Client: The target is a Flavobacteriales protein of the polyketide cyclase / dehydrase and lipid transport family.

Target sequence: MKFNCDIHILKPIEVVAACFEAPEALKYSQKGFVKIEHLSGEKGQAGSKSKLIYKKFDLLETIIENNLPHSFYARYEHKNMSNTMLCNFVAINDCETRLTSEIEYTELKGFVVKLIAKLFPSLFKKQVDKWLERFKDFCEQR

Starting minibinder: EPTEEAKEMAKEFIEDMKEMLKKVKEVLKEEEYKDQKYSELDIVVALFLLSGGIRFMRMMLRRTGMSIDDVIDALL

Folding the sequences together gives this model.
């Protein structure tokens, strides 16, 4: 199962890439903030593995490639599901960036995940599009 | 302090997740699934992981002061 999103952001590529990298700088309260445990590799570089720790589940992030401001490619692994995310950023001009994102679910394990993925593929695509549109709005308010 | 836009985004996301959770529960009541074992947490986690790149979701939820854990608690 694969989702492709393509949006245009009315900001320079450097601004868009900075917004994309800023998750480490966007802290609110310590309540509910994800704990990130670095496991191996050089932080932020290709081959880097980190565990994203939530109260009720964990994710393993592997950075496959980091060529920001132009591209970012990562794998996310959970007990029942694995996906990759490839983001490409192209400067259309000094004030406009094209962001394309490909999200591929490479592994679906177990009854629940398989059933849900079968029931609602268009709704999940729509939700992915909403997240990218909200990211666009965030960048453009900068 | 979260903006009105961030509050609206969080509310919309939680409402979307609640609607999908309700639909999944209705399907699981059907005869062909009645012998399957699952937890509500399994459903909620699957809905999150299938709803898009975890990175974008995490970035946008932080603007609201909410975590993924807070959303899960609201759905359970």
């Amino acid at each position: 199962m694969k989702f492709n999103c393509d949006i245009h952001i009315l900001k320079p590529i450097e601004v868009v890439a900075a917004c994309f990298e800023a998750p480490e700088a966007l802290k609110y309260s310590q309540k509910g903030f994800v704990k990130i445990e670095h496991l191996s590799g050089e932080k932020g570089q290709a081959g880097s593995k980190s565990k994203l720790i939530y109260k009720k589940f964990d994710l393993l992030e592997t950075i496959i490639e980091n060529n920001l401001p132009h591209s970012f490619y990562a794998r996310y692994e959970h007990k029942n599901m694995s996906n990759t995310m490839l983001c490409n950023f192209v400067a259309i001009n000094d004030c406009e960036t094209r962001l394309t994102s490909e999200i591929e679910y490479t592994e679906l394990k177990g009854f629940v995940v398989k059933l849900i993925a079968k029931l609602f593929p268009s709704l999940f695509k729509k939700q992915v599009d909403k997240w990218l549109e909200r990211f666009k709005d965030f960048c453009e308010q900068r | 302090e979260p903006t009105e836009e961030a509050k609206e985004m969080a509310k919309e996301f939680i409402e979307d997740m609640k609607e999908m959770l309700k639909k999944v529960k209705e399907v699981l009541k059907e005869e062909e699934y009645k012998d399957q074992k699952y937890s509500e947490l399994d459903i909620v986690v699957a809905l999150f992981l299938l709803s898009g790149g975890i990175r974008f979701m995490r970035m946008m939820l932080r603007r609201t002061g909410m975590s993924i854990d807070d959303v899960i608690d609201a759905l359970l």

Consultant: Every structure and binding effect here comes from a model's prediction and assessment of the interface, not from measurement.

Client: What does L49K/I72F do to the binder? L49 touches target L59, H78 and M81, and I72 meets target K56 and F57.

Consultant: It is predicted to diminish binding, so the starting design remains the baseline. K49 hydrogen-bonds to target N83 and the Y76 backbone, while F72 keeps the old partners. Those bonds may not repay the cost of burying a charge, though either mutation could be responsible.

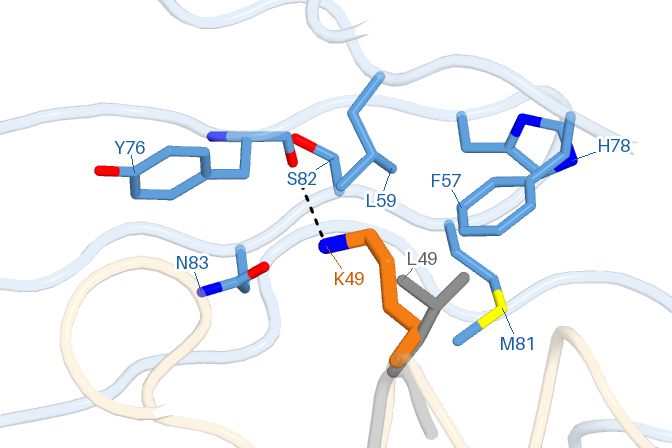
L49K near target L59, Y76, M81 and N83, with the old side chain gray, the new one orange and target residues blue. Each close-up shows one of several predicted models, with close polar atoms joined by dashes; only those that persist from model to model count as bonds in the text.

Client: And M20F/F56Y? M20 rests on target L123 and F124, and F56 sits among target F20, M85, C87, L99, L132 and F135.

Consultant: This variant underperforms in silico. The binder shifts, its F20 adds target Q127, and Y56 loses target M85 and C87. Tyrosine's extra hydroxyl may fit poorly in this largely nonpolar pocket.

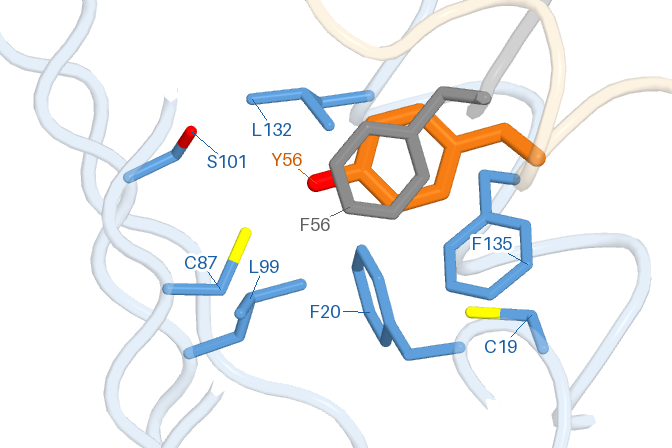
F56Y among target F20, L99, L132 and F135.

Client: What about E12W/A46Y? E12 forms salt bridges with target K130 and R134, and A46 touches target V113.

Consultant: It is a poorer predicted binder. W12 lies against target R134 with neither bridge, and Y46 reaches target H78, M81, F111 and V112. Lost charge pairing or crowding at 46 could outweigh the added contact.

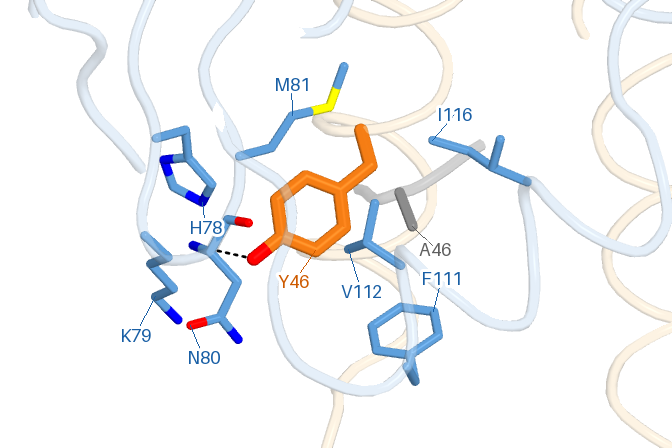
A46Y beside target H78, N80, M81, F111 and V112.

Client: How does Q36D/D70K fare? Loop residue Q36 meets target F111, while D70 in helix 4 has no steady partner.

Consultant: Predicted binding is about the same, and the baseline stays. Neither new residue holds a target contact, which suggests the glutamine's contact is dispensable.

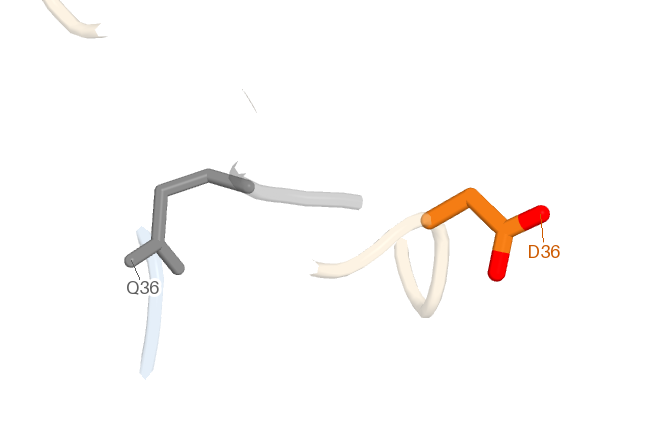
Q36D, with the old binder overlaid on the new pose and no target residue close enough to draw.

Client: And L41K/R55F? L41 touches target K56. R55 lies against target F20, F72 and M85 and pairs with E61.

Consultant: Expected affinity hardly moves, so neither is kept. K41 hydrogen-bonds to the target's K56 backbone, and F55 meets target M85 and L132. Binder R58 takes over the bridge to target E61, possibly compensating.

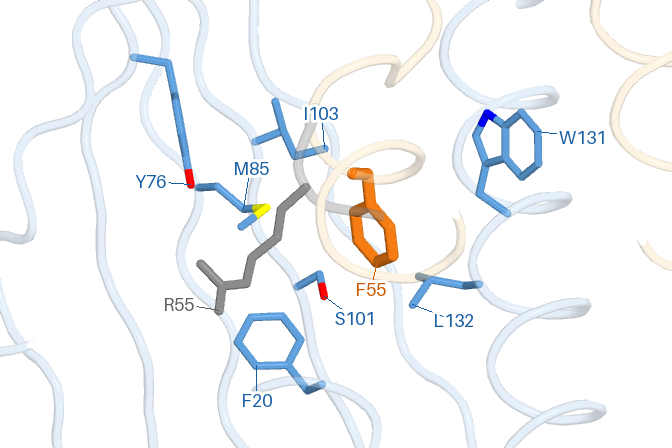
R55F near target F20, M85 and L132.

Client: What of Y33M/D42M? Loop residue Y33 covers target F111 and L115, and D42 in helix 2 touches target V112.

Consultant: It is expected to reduce affinity sharply. The binder cannot be placed reliably, so contacts cannot explain the loss or assign it to either mutation.

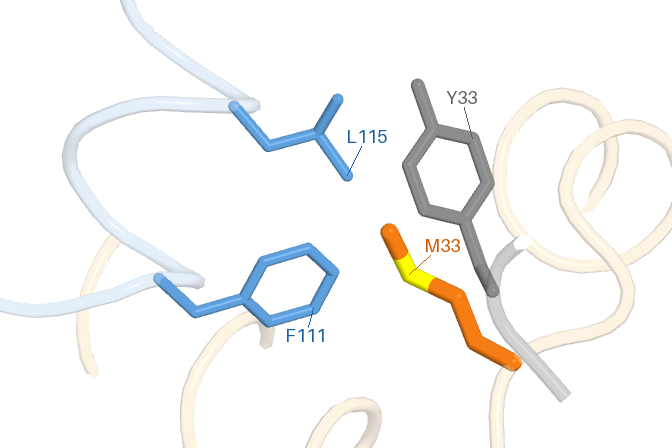
Y33M, overlaid on the earlier design's pose, beside target F111 and L115.

Client: And R63Y/D69E? R63 touches target F138. D69 meets target Y54 and K55, hydrogen-bonding to the latter's backbone.

Consultant: It roughly ties in silico and is not adopted. Y63 adds target P23, while E69 still touches target K55 but loses Y54 and the hydrogen bond. Gain and loss may cancel.

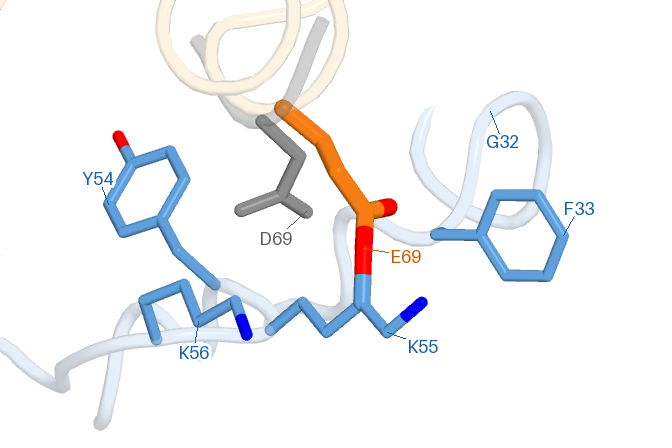
D69E near target Y54, K55 and K56.

Client: What happens with Y38D/L41F? Y38 only grazes target V112, and L41 rests on target K56.

Consultant: This is a much poorer predicted binder. D38 has no stable partner, F41 stays on target K56, and other contacts with target F111, V112 and V113 disappear. Replacing the loop's aromatic ring with a charge may unsettle that edge, though F41 could contribute.

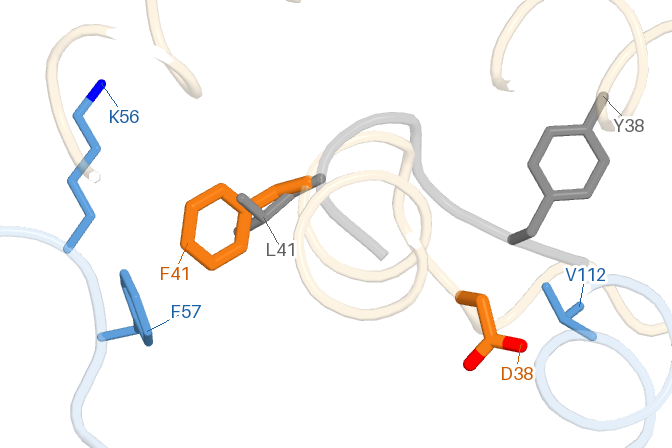
Y38D/L41F with target K56, F57 and V112.

Client: And F13Y/L49A? F13 touches target Q127 and W131, while L49 sits against target L59, H78 and M81.

Consultant: The pair is predicted to diminish binding. Y13 hydrogen-bonds to target W131 but loses Q127, and A49 reaches only target M81. Alanine probably leaves empty space that leucine fills.

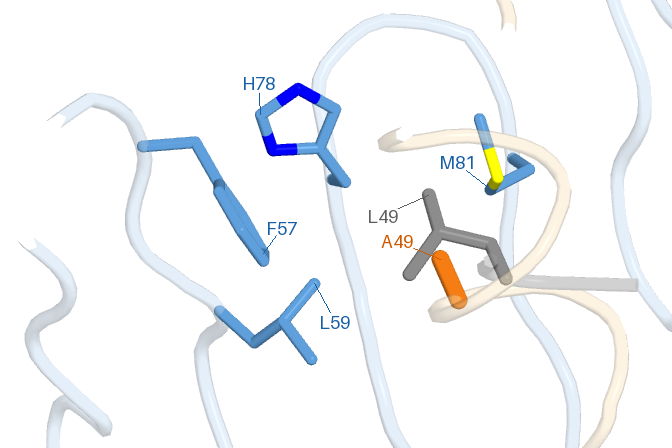
L49A near target L59, H78 and M81.

Client: How about A46M/S51K? A46 faces target V113, and S51, just past helix 2, touches target Q127.

Consultant: It underperforms badly in silico. No trustworthy pose emerges, so it is only a guess that long side chains crowd sites suited to small ones.

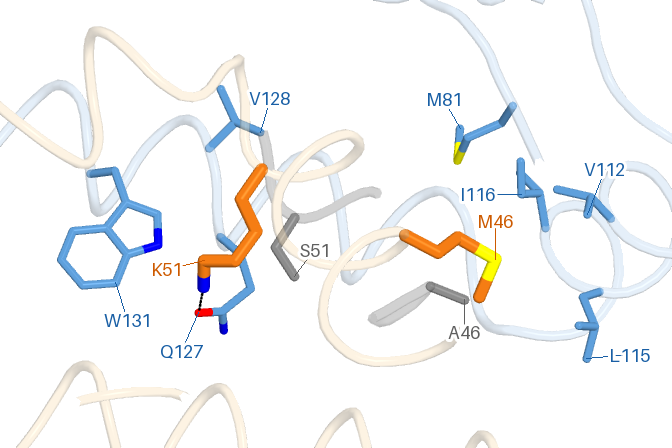
A46M/S51K with target V112, I116, Q127 and W131.

Client: And M9L/L47T? M9 lies along target R134, and L47 touches target F124.

Consultant: Predicted binding is essentially unchanged, and the baseline stands. Both replacements keep those partners, suggesting some latitude at each position.

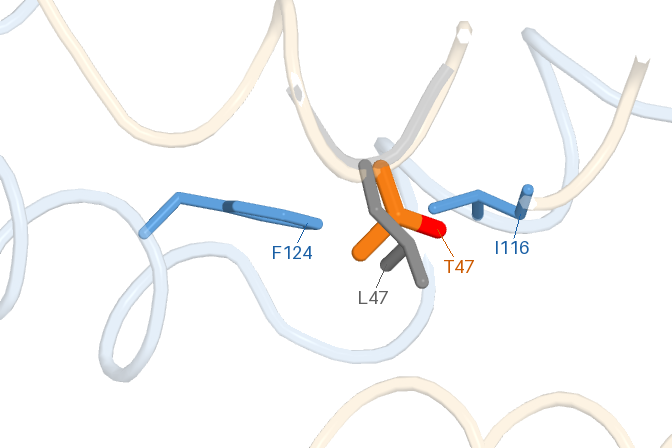
L47T beside target I116 and F124.

Client: What about L28N/I54F? L28 meets target F111 and L115, and I54 in helix 3 meets target L59 and Y76.

Consultant: That variant is expected to reduce affinity. N28 scarcely reaches its old partners, and F54 trades target Y76 for target Y54. An amide probably covers the hydrophobic patch poorly, and the ring at 54 may disturb nearby packing.

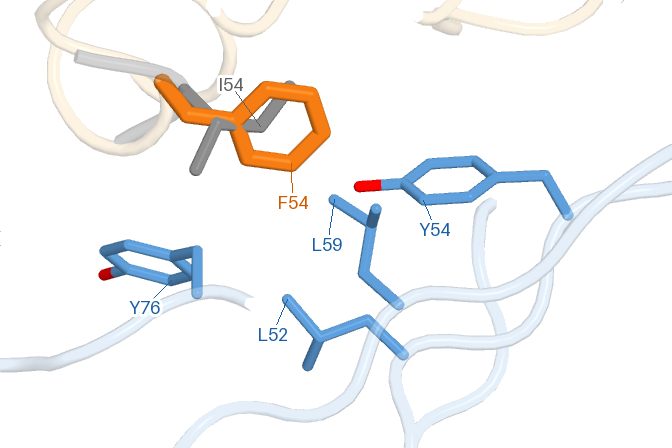
I54F among target L52, Y54, L59 and Y76.

Client: And M9E/L41E? M9 in helix 1 touches target R134, and L41 in helix 2 touches target K56.

Consultant: It is predicted to boost binding and becomes the baseline. Each glutamate keeps its partner and adds a salt bridge to it, although E9 also nears the like-charged target D137. Charge complementarity is the likely reason, since leucine at 9 and lysine or phenylalanine at 41 cannot offer it. The two mutations' shares are unknown.

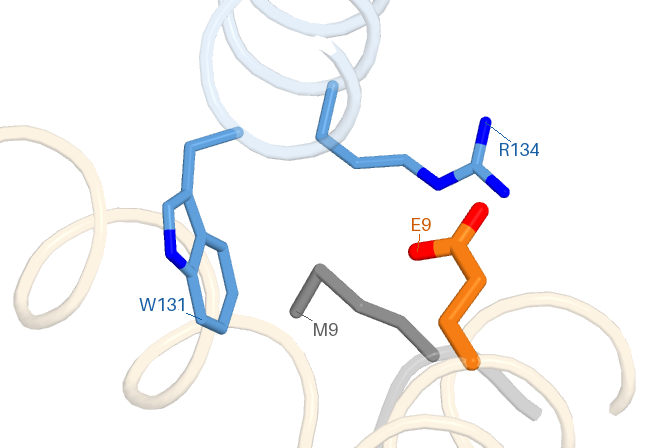
M9E beside target W131 and R134.

Client: What does V24T/I68M do? V24 touches target I116 and F120, and I68 in helix 4 touches target Y54.

Consultant: It outperforms the baseline in silico, and both mutations carry forward. T24 keeps only target I116, M68 stays on target Y54, and binder M20 gains target F120. Subtle repacking may help, but the contacts offer no clear explanation.

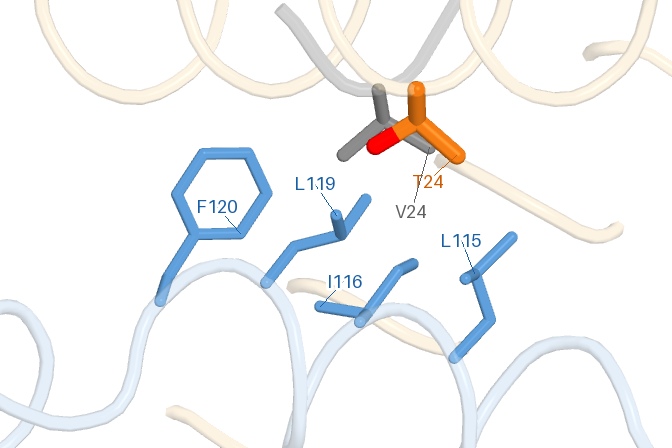
V24T near target L115, I116, L119 and F120.

Client: And V44I/R55P? V44 has no steady partner. R55 now touches target E24, F72 and M85, pairs with E61 and hydrogen-bonds to Y76.

Consultant: It is predicted to diminish binding greatly. I44 still lacks a partner, and P55 touches target Y76 and M85 without either polar bond. Since the variant with phenylalanine here holds level, proline's disruption of helix 3 is a likelier cause than losing arginine alone.

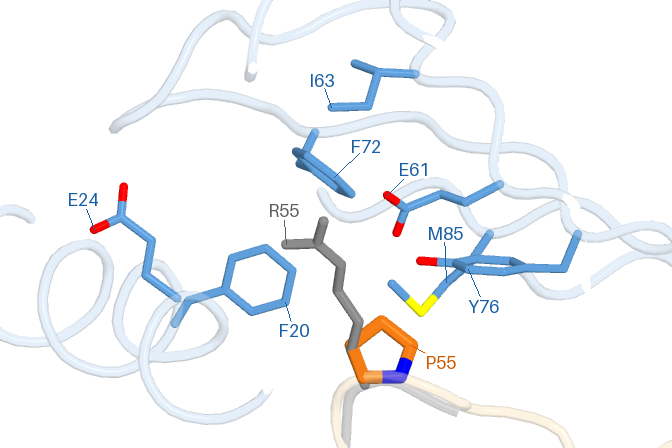
R55P with target E61, F72, Y76 and M85.

Client: How about Q36F/R58K? Q36 touches target F111, and R58 bridges to target E24, close to K27.

Consultant: The result is a far poorer predicted binder. F36 keeps target F111, while K58 only brushes target E24, I36 and Y54. The shorter lysine may be unable to hold the salt bridge, though an effect of F36 on the loop is also possible.

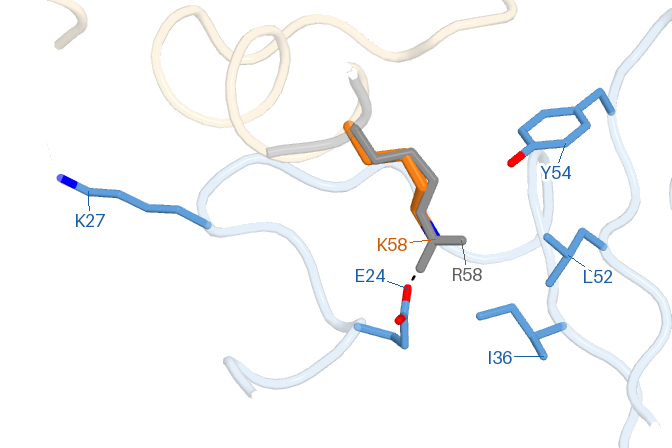
R58K near target E24, K27, I36 and Y54.

Client: And F56H/M68I? F56 occupies the pocket around target F20, M85 and L132, and M68, which reverts here, touches target Y54.

Consultant: Expected affinity stays about level, so the baseline holds. H56 meets target M85, V128 and L132 and hydrogen-bonds to S101, while I68 keeps target Y54. A compact ring with a polar partner may fit where the longer tyrosine struggles.

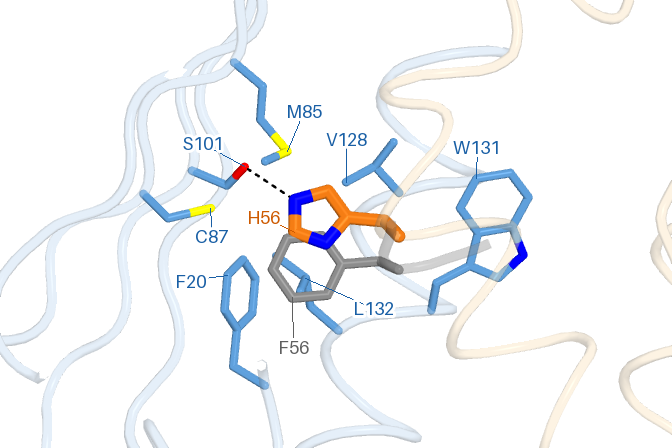
F56H among target M85, S101, V128 and L132.

Client: What of K37M/Y38I? In the loop, K37 skims target F111 and Y38 now rests on it.

Consultant: It underperforms by a wide margin in silico. M37 has no lasting contact, and I38 touches target F111 and V112, but binder E41 loses its bridge to target K56. The altered loop may displace the start of helix 2.

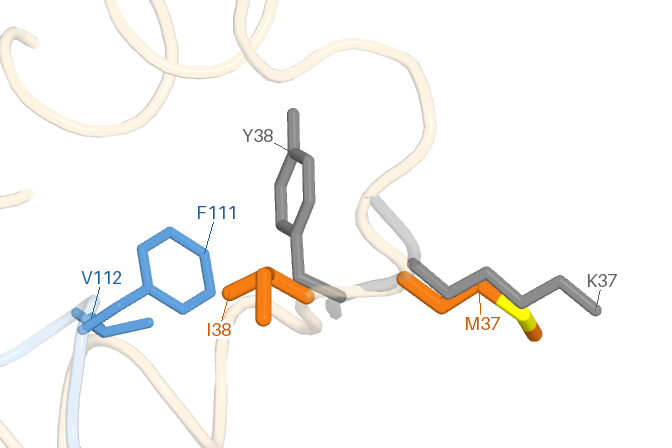
K37M/Y38I beside target F111 and V112, with the old binder overlaid on the new pose.

Client: And T24A/D42E? T24 touches target I116, and D42 just grazes target V112.

Consultant: It is a comparable predicted binder and is not kept. A24 switches to target F120, and E42 settles against target V112. Both sites seem to tolerate modest changes.

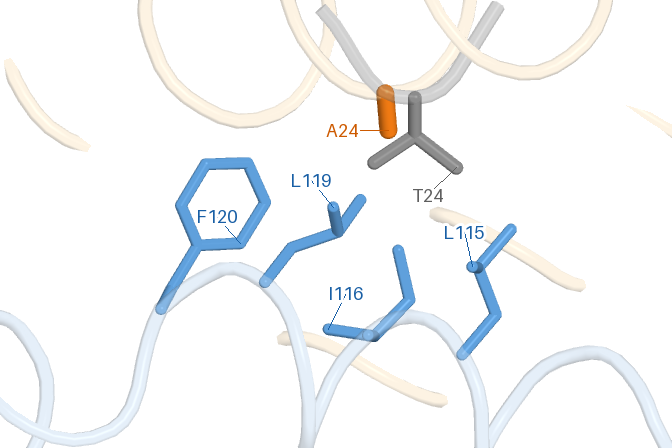
T24A near target I116 and F120.

Client: Which design is best overall?

Consultant: The one carrying M9E/V24T/L41E/I68M, a far better predicted binder than the start, with a confidently modelled interface.

Its sequence: EPTEEAKEEAKEFIEDMKEMLKKTKEVLKEEEYKDQKYSEEDIVVALFLLSGGIRFMRMMLRRTGMSMDDVIDALL

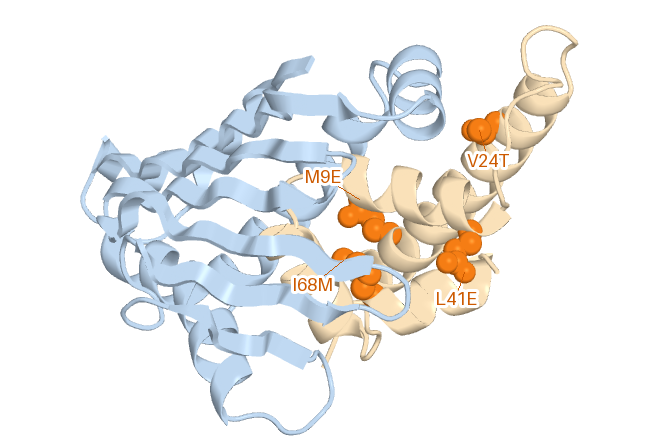
The final complex, with the target pale blue, the binder pale orange and the M9E/V24T/L41E/I68M side chains as orange spheres.

Client: So what does this target want from a binder?

Consultant: The predictions favor a hydrophobic core bordered by matched charges. Binder L49 and I54 cover the surface around target Y54, F57, Y76 and M81, and F56 fills the pocket by target L132, where histidine also seems acceptable. Binder F13, M20, L28 and L50 supply nonpolar contact along the target stretch from F111 to W131.

Around that core, they favor glutamates at binder 9 and 41, facing target R134 and K56, and arginine at 58, facing target E24. They also favor small residues at binder 46 and 51, and keeping the loop tyrosines at 33 and 38.

They argue against proline in helix 3, lysine or alanine at 49, asparagine at 28, and larger side chains at 54 and 56. Because mutations come in pairs throughout, each single-position preference remains an inference.